The target was a TIGR02265 family protein from Myxococcaceae. Its site, a surface of helices and neighboring loops, was approached by a 113-residue nanobody.

Target sequence: MPAGMLNLPEDVARDLEARLAATTPEDTSRGLFFLGVLDAVRFLGGADAVKRCLELVGETADFMPMQTYPFPRFLRLSYVAAEQLSPLVGGHAAAQRQIGTQAMVDFLNSMFARDFVQQTGGDPRRLLELMHSGYRTALNFGERSVEWLGPKAGRVIMKRSLMPVPYNEGIIQSALEVAGVQDVQVRGQAQSLVDAIYDVSWS

Starting nanobody: DVQLQASGGGSVQAGGSLRLSCVASQNPSTFLNSGWYRQVPGSQRERVALIVLDFTFYAGSVEGRFTISRDNAKNSIYLQMNNLKPEDSAVYYCRALFGRIYWGQGTQVTVSS

Here is the predicted structure of the unmutated complex.
């Protein structure tokens, strides 16, 4: 049992519980991304905010970047972190978007990203086509694909994505910005608790 | 807050060389994901060269002639521009992605035939 309440607003807690119920024992995320959540909290909220997050979720900061961990632990950490950041960045959705941005930054600074970056060749369309393989270096579940709407516009389709829409908006936005395109627009729409589409365009 | 200062522009004859520099005010990891862009009046800013991790990518029109590099000790990136052509004339901007996008002020490059 977690050490006390997670101190989440009722609607946020209800959303987290629904996502936790949708997990399986086999769902994992790599420790690099747990550390990335803590880095986002440290950058915006300082060392005391990190300590509070860890205490609330009953975690320690001893995650090994290459090791995999049960995804429910990532969900709890991410939601508590997003609430710590919420007053600093303008709400829970904005905080989840920031955590997603940090996940992309951490991925790019890791050994997991080398093949992904090389295969994209600096091409934003190729990046979106390879997004599924990029996600699979971090997670062992879910599916991602893209349907093209034009040369610089597409629809990213995510099936069984346990993180909320804003988190993935942050990843997609950041990924395209890394590819060097301009005027990136990402607008996600949930189709169910765990399925969503993301309309993407750039100039 | 990160501030980027670009410099090294100027006028040169076709076939010549220039080296652009961009220095960041703070944060030693500023240029981990960074690049050079250029803009001709009336056109969109176009990507010229990009650094992602240890990889570099170039626009086809400059590949083989331009080289982007990073010097972490000086918190700087550079664009070495060789065999310049009149169509390379533009305002050049550096860009860093460090939590958010930062742009330097433009530096004019003019290549005369």
């Amino acid at each position: 049992m977690p050490a006390g309440m997670l101190n989440l607003p009722e609607d946020v807690a209800r959303d987290l519980e629904a996502r936790l119920a949708a997990t399986t024992p086999e769902d994992t995320s790599r420790g690099l991304f747990f550390l990335g959540v803590l880095d986002a909290v440290r950058f915006l909220g300082g060392a005391d905010a990190v300590k509070r997050c860890l205490e609330l979720v009953g975690e320690t900061a001893d995650f090994m970047p290459m090791q995999t961990y049960p995804f429910p632990r990532f969900l709890r950490l991410s939601y508590v972190a997003a609430e710590q950041l919420s007053p600093l960045v303008g709400g829970h959705a904005a905080a989840q978007r920031q955590i997603g941005t940090q996940a992309m930054v951490d991925f790019l600074n890791s050994m997991f990203a080398r093949d992904f970056v090389q295969q994209t060749g600096g091409d934003p369309r190729r990046l979106l086509e390879l997004m599924h393989s990029g996600y699979r270096t971090a997670l062992n579940f879910g599916e991602r694909s893209v349907e093209w709407l034009g040369p610089k516009a597409g629809r990213v389709i995510m099936k069984r994505s346990l993180m909320p829409v804003p988190y993935n908006e942050g990843i997609i936005q950041s990924a395209l910005e890394v590819a060097g395109v301009q005027d990136v627009q990402v607008r996600g729409q949930a189709q169910s608790l765990v399925d969503a589409i993301y309309d993407v365009s750039w100039s | 807050d990160v501030q980027l200062q670009a410099s090294g522009g100027g006028s040169v004859q076709a076939g010549g060389s220039l080296r652009l520099s961009c220095v960041a005010s703070q944060n030693p990891s500023t240029f981990l994901n960074s690049g050079w862009y250029r803009q001709v009046p009336g056109s969109q800013r176009e990507r010229v060269a990009l650094i992602v991790l240890d990889f570099t990518f170039y626009a086809g029109s400059v590949e083989g002639r331009f080289t982007i590099s990073r010097d972490n000790a000086k918190n700087s990136i550079y664009l070495q521009m060789n065999n310049l052509k009149p169509e390379d004339s533009a305002v050049y901007y550096c860009r860093a992605l460090f939590g958010r996008i930062y742009w330097g002020q433009g530096t004019q490059v003019t290549v005369s035939s």

All structures and binding outcomes here were computed predictions, not measurements. Numbering is sequential along each chain, without an antibody scheme.

Initially, the binder's CDR2 lay around target Val117, its CDR3 against target Glu177 and Val178, and its framework along the target loop containing Gly180. Each variant added one mutation to the baseline, the best design so far.

## p.Arg95Asp in CDR3

Compared with the baseline, the p.Arg95Asp variant was predicted to bind far more weakly. Arg95 had hydrogen-bonded to the backbone of target Glu177, whereas the variant could not be placed reliably. Aspartate was probably too short for that bond and may have repelled the glutamate.

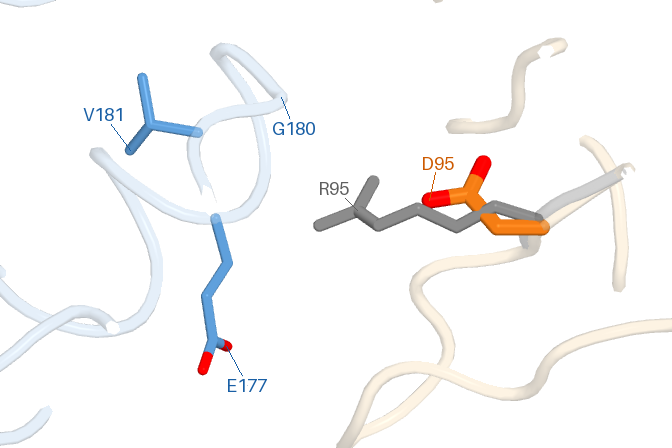
The p.Arg95Asp variant overlaid on the baseline pose, with the old side chain gray, the new one orange, and target Glu177, Gly180 and Val181 blue. These views use one predicted model apiece and draw its polar contacts as dashes; some don't hold up in repeat predictions, and the text doesn't count them.

## p.Leu53Gly in CDR2

Placed in the baseline, p.Leu53Gly shifted predicted binding favorably and was kept. Leucine had rested against target Leu108, Ala113 and Val117. Glycine instead made a backbone hydrogen bond to target Asn109, while binder Asn33 gained contact with target Val178. Its flexibility may have let the loop settle closer.

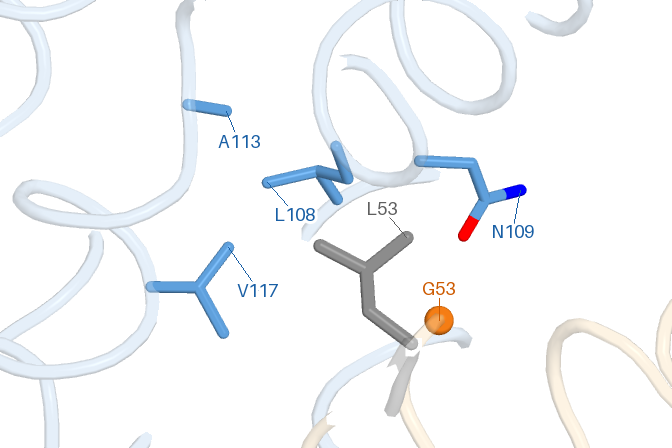
Mutation p.Leu53Gly beside target Leu108, Asn109, Ala113 and Val117.

## p.Leu32Gln in CDR1

With p.Leu32Gln, modeled binding improved, and the variant became the baseline. Leucine had only grazed target Asn109, but glutamine packed against it. An amide plausibly suited this polar neighbor better than a hydrocarbon did.

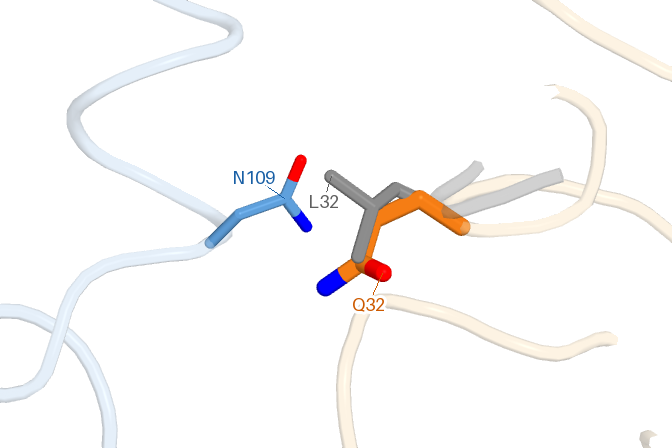
Mutation p.Leu32Gln beside target Asn109.

## p.Gly99Arg in CDR3

For predicted binding, p.Gly99Arg was detrimental, so glycine stayed. It had made no stable target contact, whereas arginine reached target Phe43. Binder Leu50 also gained contact with target Gly180, but binder Leu97 lost its packing against target Glu177, a cost that may have outweighed the gains.

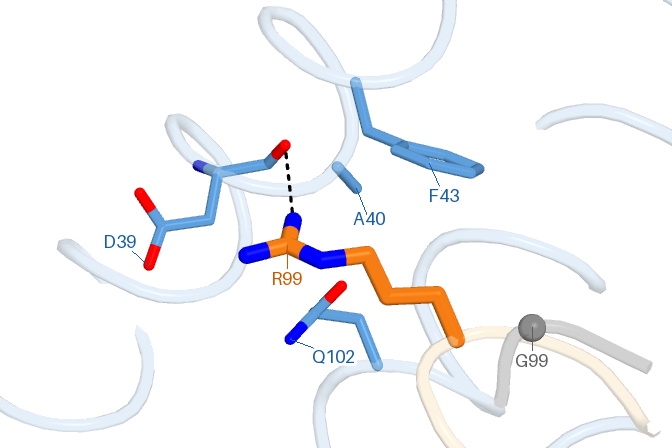
Mutation p.Gly99Arg with target Asp39, Ala40, Phe43 and Gln102.

## p.Asn33Ser in CDR1

Computed binding with p.Asn33Ser improved greatly, and the mutation was carried forward. Asparagine had hydrogen-bonded to target Asn109; serine bonded instead to the backbone of target Val178, preserving the packing there. Binder Gln32 also gained contact with target Val105 and Leu108, suggesting that the smaller residue let CDR1 fit more snugly.

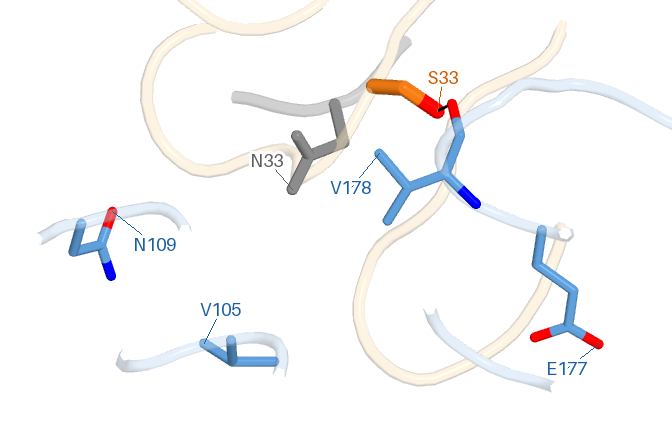
Mutation p.Asn33Ser with target Val105, Asn109, Glu177 and Val178.

## p.Val52Leu in CDR2

Carrying p.Val52Leu, the binder was expected to hold the target far more loosely. Both side chains touched target Val117 and Val178, but binder Gln32 lost contact with target Leu108, and binder Tyr37 with target Gln182. The extra bulk probably wedged the surfaces apart, and valine was retained.

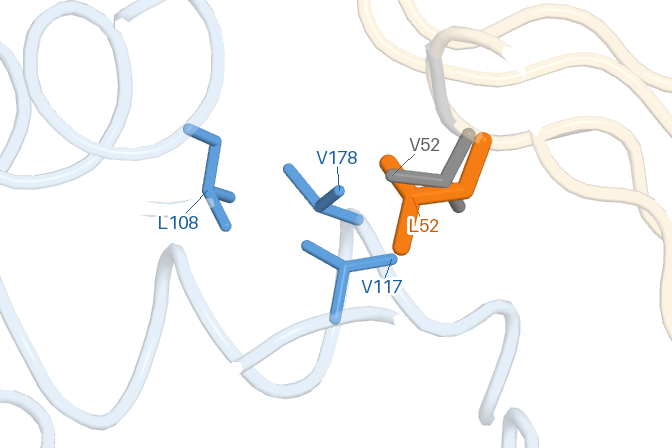
Mutation p.Val52Leu among target Leu108, Val117 and Val178.

## p.Asp54Ser in CDR2

Against the baseline, the p.Asp54Ser variant had far weaker predicted binding. Aspartate had formed a salt bridge with target Arg114, while neutral serine found no lasting partner. Binder Gln32, Tyr37 and Val52 also lost contact with target Leu108, Gln182 and Val117, respectively, so the charge pair may have steadied the wider interface.

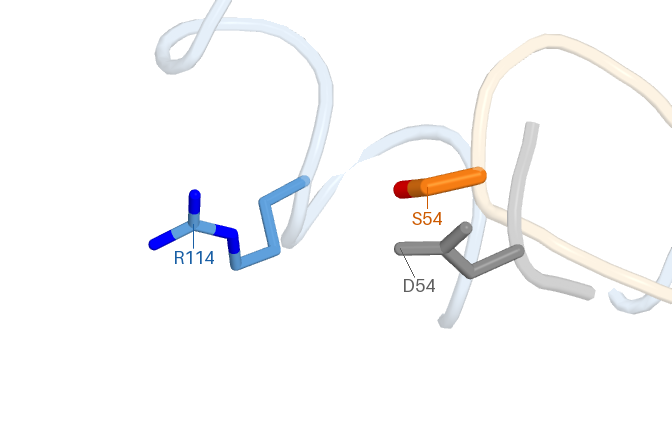
Mutation p.Asp54Ser beside target Arg114.

## p.Gly99Arg in CDR3, revisited

Introduced into the current baseline, p.Gly99Arg shifted modeled binding favorably and was kept. Where glycine had lacked a steady partner, arginine again met target Phe43, now also hydrogen-bonding to target Gln102 without costing binder Leu97 its contact. Only p.Asn33Ser distinguished this background from the earlier one, so Ser33 apparently changed how the arginine was accommodated.

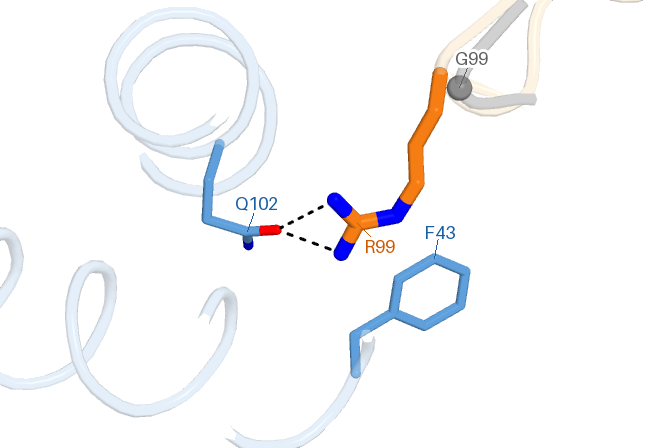
Mutation p.Gly99Arg with target Phe43 and Gln102.

## p.Phe57Gln in CDR2

With p.Phe57Gln, predicted binding suffered badly. The phenyl ring had covered target Val117, Gly121 and Gly122; glutamine merely brushed the glycines, and binder Asp54 lost its salt bridge to target Arg114. Glycines leave the backbone exposed, which probably suited a flat ring better than a flexible polar chain.

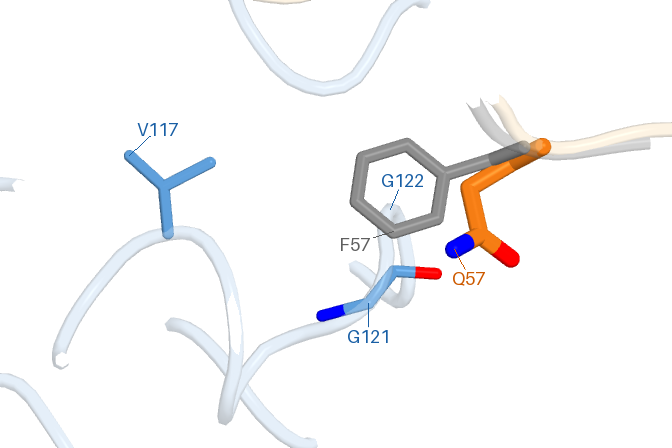
Mutation p.Phe57Gln near target Val117, Gly121 and Gly122.

## p.Phe57Leu in CDR2

For computed binding, p.Phe57Leu was strongly detrimental. No dependable pose emerged to show what replaced the ring's contacts with target Val117, Gly121 and Gly122. Hydrophobicity alone seemed insufficient here.

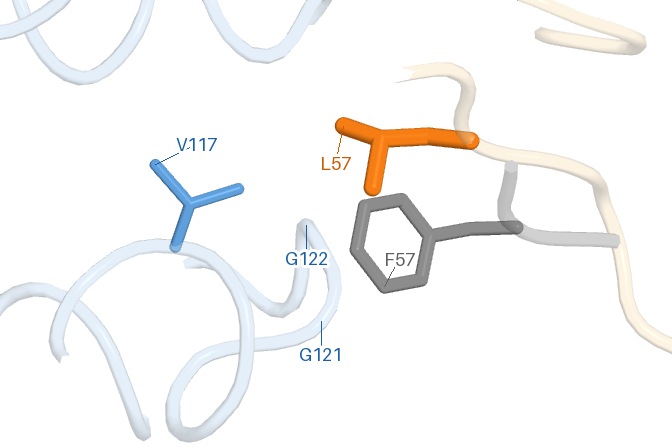
Mutation p.Phe57Leu near target Val117, Gly121 and Gly122.

## p.Thr30Ser in CDR1

Predicted binding with p.Thr30Ser held about level, and the baseline stood. Neither residue engaged the target consistently, which probably made threonine's methyl group dispensable. Binder Phe98 gained contact with target Phe43, without evident benefit.

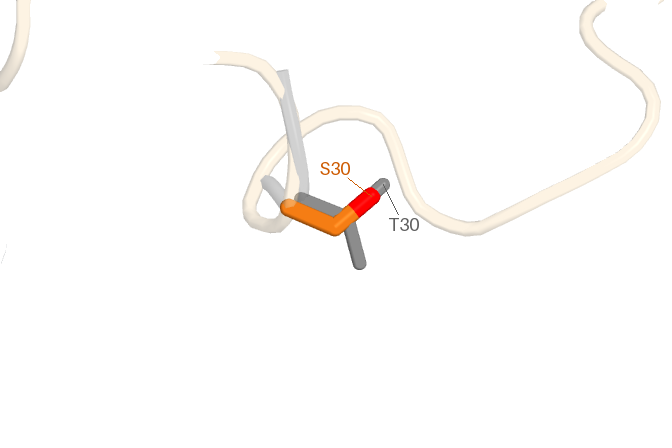
Mutation p.Thr30Ser, with no target residue near enough to draw.

## p.Phe57Thr in CDR2

Once given p.Phe57Thr, the binder was predicted to bind much more loosely. Threonine lost the ring's contact with target Val117 and scarcely reached Gly121 and Gly122. Its short, branched side chain presumably could not span the patch.

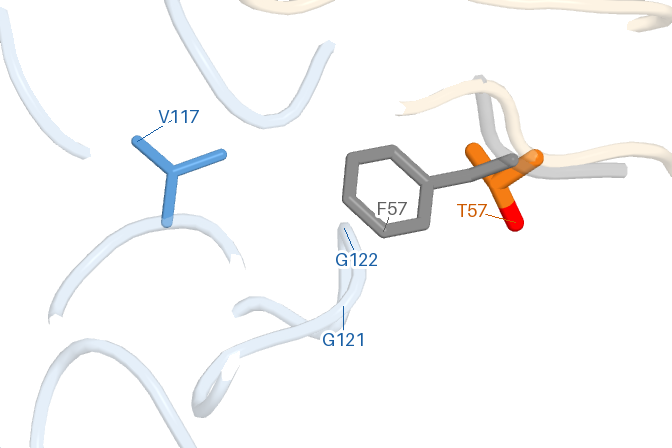
Mutation p.Phe57Thr near target Val117, Gly121 and Gly122.

## p.Phe55Asp in CDR2

Relative to the baseline, the p.Phe55Asp variant showed far weaker modeled binding. Phenylalanine had lain against target Arg114, Val117 and Gln118, but the variant's placement was uncertain. A negative charge beside binder Asp54 may have disturbed the loop, despite the target arginine nearby.

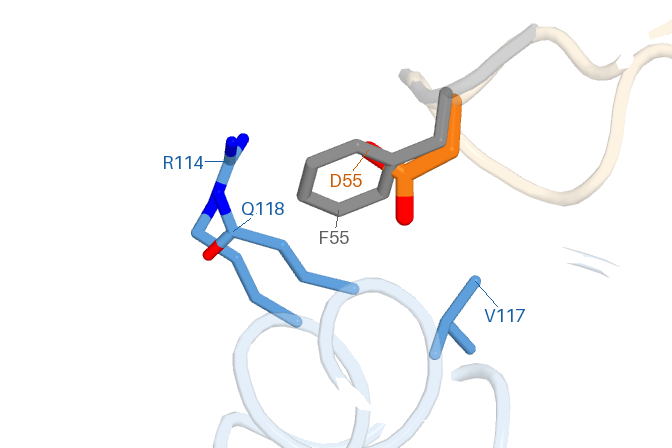
The p.Phe55Asp variant overlaid on the baseline pose, with target Arg114, Val117 and Gln118.

## p.Phe57His in CDR2

Placed in the baseline, p.Phe57His shifted predicted binding sharply for the worse. The variant had no trustworthy pose, leaving its contacts unknown. Although aromatic, histidine is smaller and more polar than phenylalanine, and probably matched target Val117, Gly121 and Gly122 poorly.

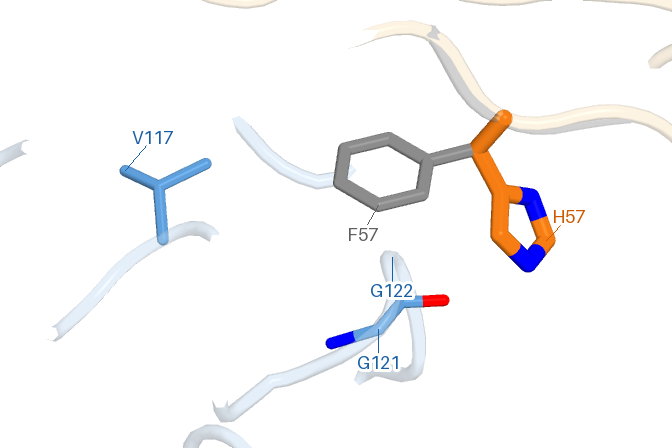
The p.Phe57His variant overlaid on the baseline pose, with target Val117, Gly121 and Gly122.

## p.Phe55Ser in CDR2

With p.Phe55Ser, computed binding was essentially unaffected, and phenylalanine stayed. Serine only skimmed target Arg114, Val117 and Gln118, where the ring had packed. That packing thus seemed dispensable, pointing to aspartate's charge as the likelier problem in p.Phe55Asp.

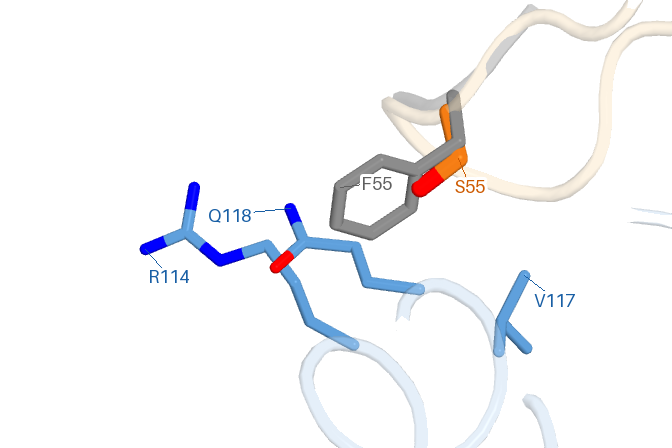
Mutation p.Phe55Ser beside target Arg114, Val117 and Gln118.

## p.Arg95Tyr in CDR3

For predicted binding, p.Arg95Tyr was highly detrimental. Arginine had hydrogen-bonded to the backbone of target Glu177 and leaned on target Gly180; tyrosine yielded no convincing pose. Together with the aspartate result, this suggested a need for arginine's reach and positively charged, hydrogen-donating tip.

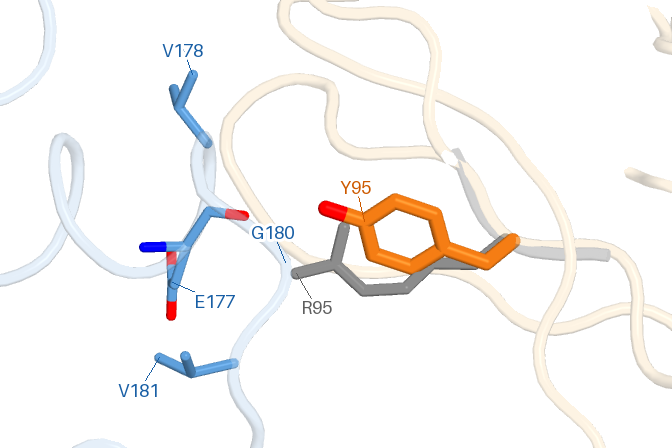
The p.Arg95Tyr variant overlaid on the baseline pose, with target Glu177, Val178, Gly180 and Val181.

## p.Ile101Leu in CDR3

Modeled binding with p.Ile101Leu held roughly steady, so isoleucine remained. Both isomers packed against target Glu177, suggesting that their branching mattered little. Binder Phe98 again picked up contact with target Phe43, with no clear advantage.

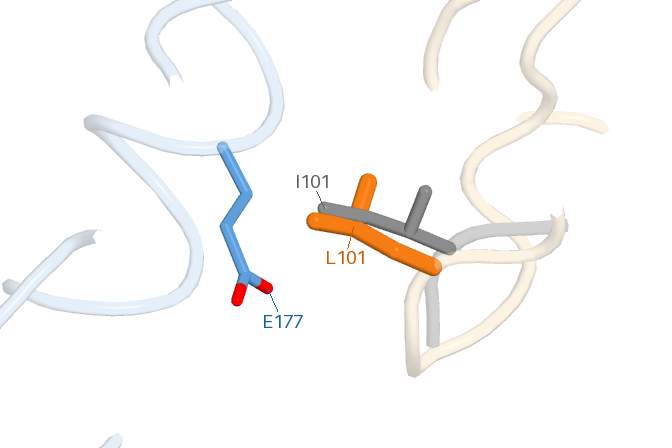
Mutation p.Ile101Leu beside target Glu177.

## The resulting design

The best design combined p.Leu32Gln, p.Asn33Ser, p.Leu53Gly and p.Gly99Arg. It was predicted to bind far better than the starting nanobody, with a confidently modeled interface.

Final nanobody: DVQLQASGGGSVQAGGSLRLSCVASQNPSTFQSSGWYRQVPGSQRERVALIVGDFTFYAGSVEGRFTISRDNAKNSIYLQMNNLKPEDSAVYYCRALFRRIYWGQGTQVTVSS

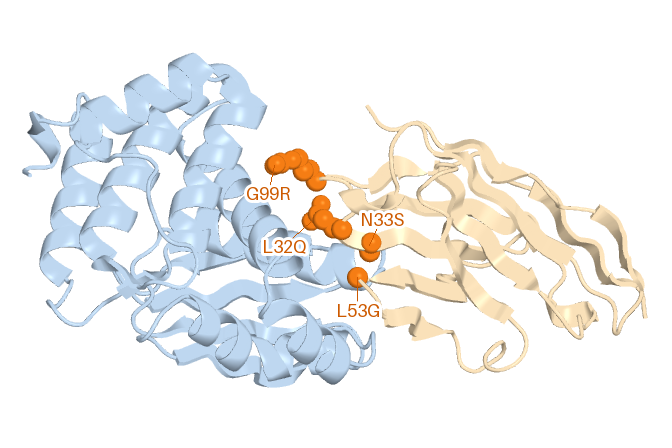
The final complex, with the target pale blue, the binder pale orange, and side chains that differ from the start as orange spheres.

## What this target wanted from a binder

In CDR2, the predictions favored compact Val52 against target Val117 and Val178, acidic Asp54 opposite target Arg114, and the flat, nonpolar ring of Phe57 over target Gly121 and Gly122. Glycine was preferred to leucine at binder position 53.

In CDR1, they favored small, polar Ser33 bonding to the backbone of target Val178, and the amide of Gln32, which in the final model hydrogen-bonded to target Ser174. In CDR3, they favored long, basic Arg95 at the backbone of target Glu177, and Arg99 at target Phe43 and Gln102, though the latter helped only once Ser33 was present. Framework Tyr37, Arg45 and Arg47 also hydrogen-bonded to the target but were never varied.

Within the binder, the predictions tolerated serine at 30 or 55 and leucine at 101. They argued against enlarging Val52, removing the charge of Asp54, placing aspartate at 55, or replacing Phe57 or Arg95.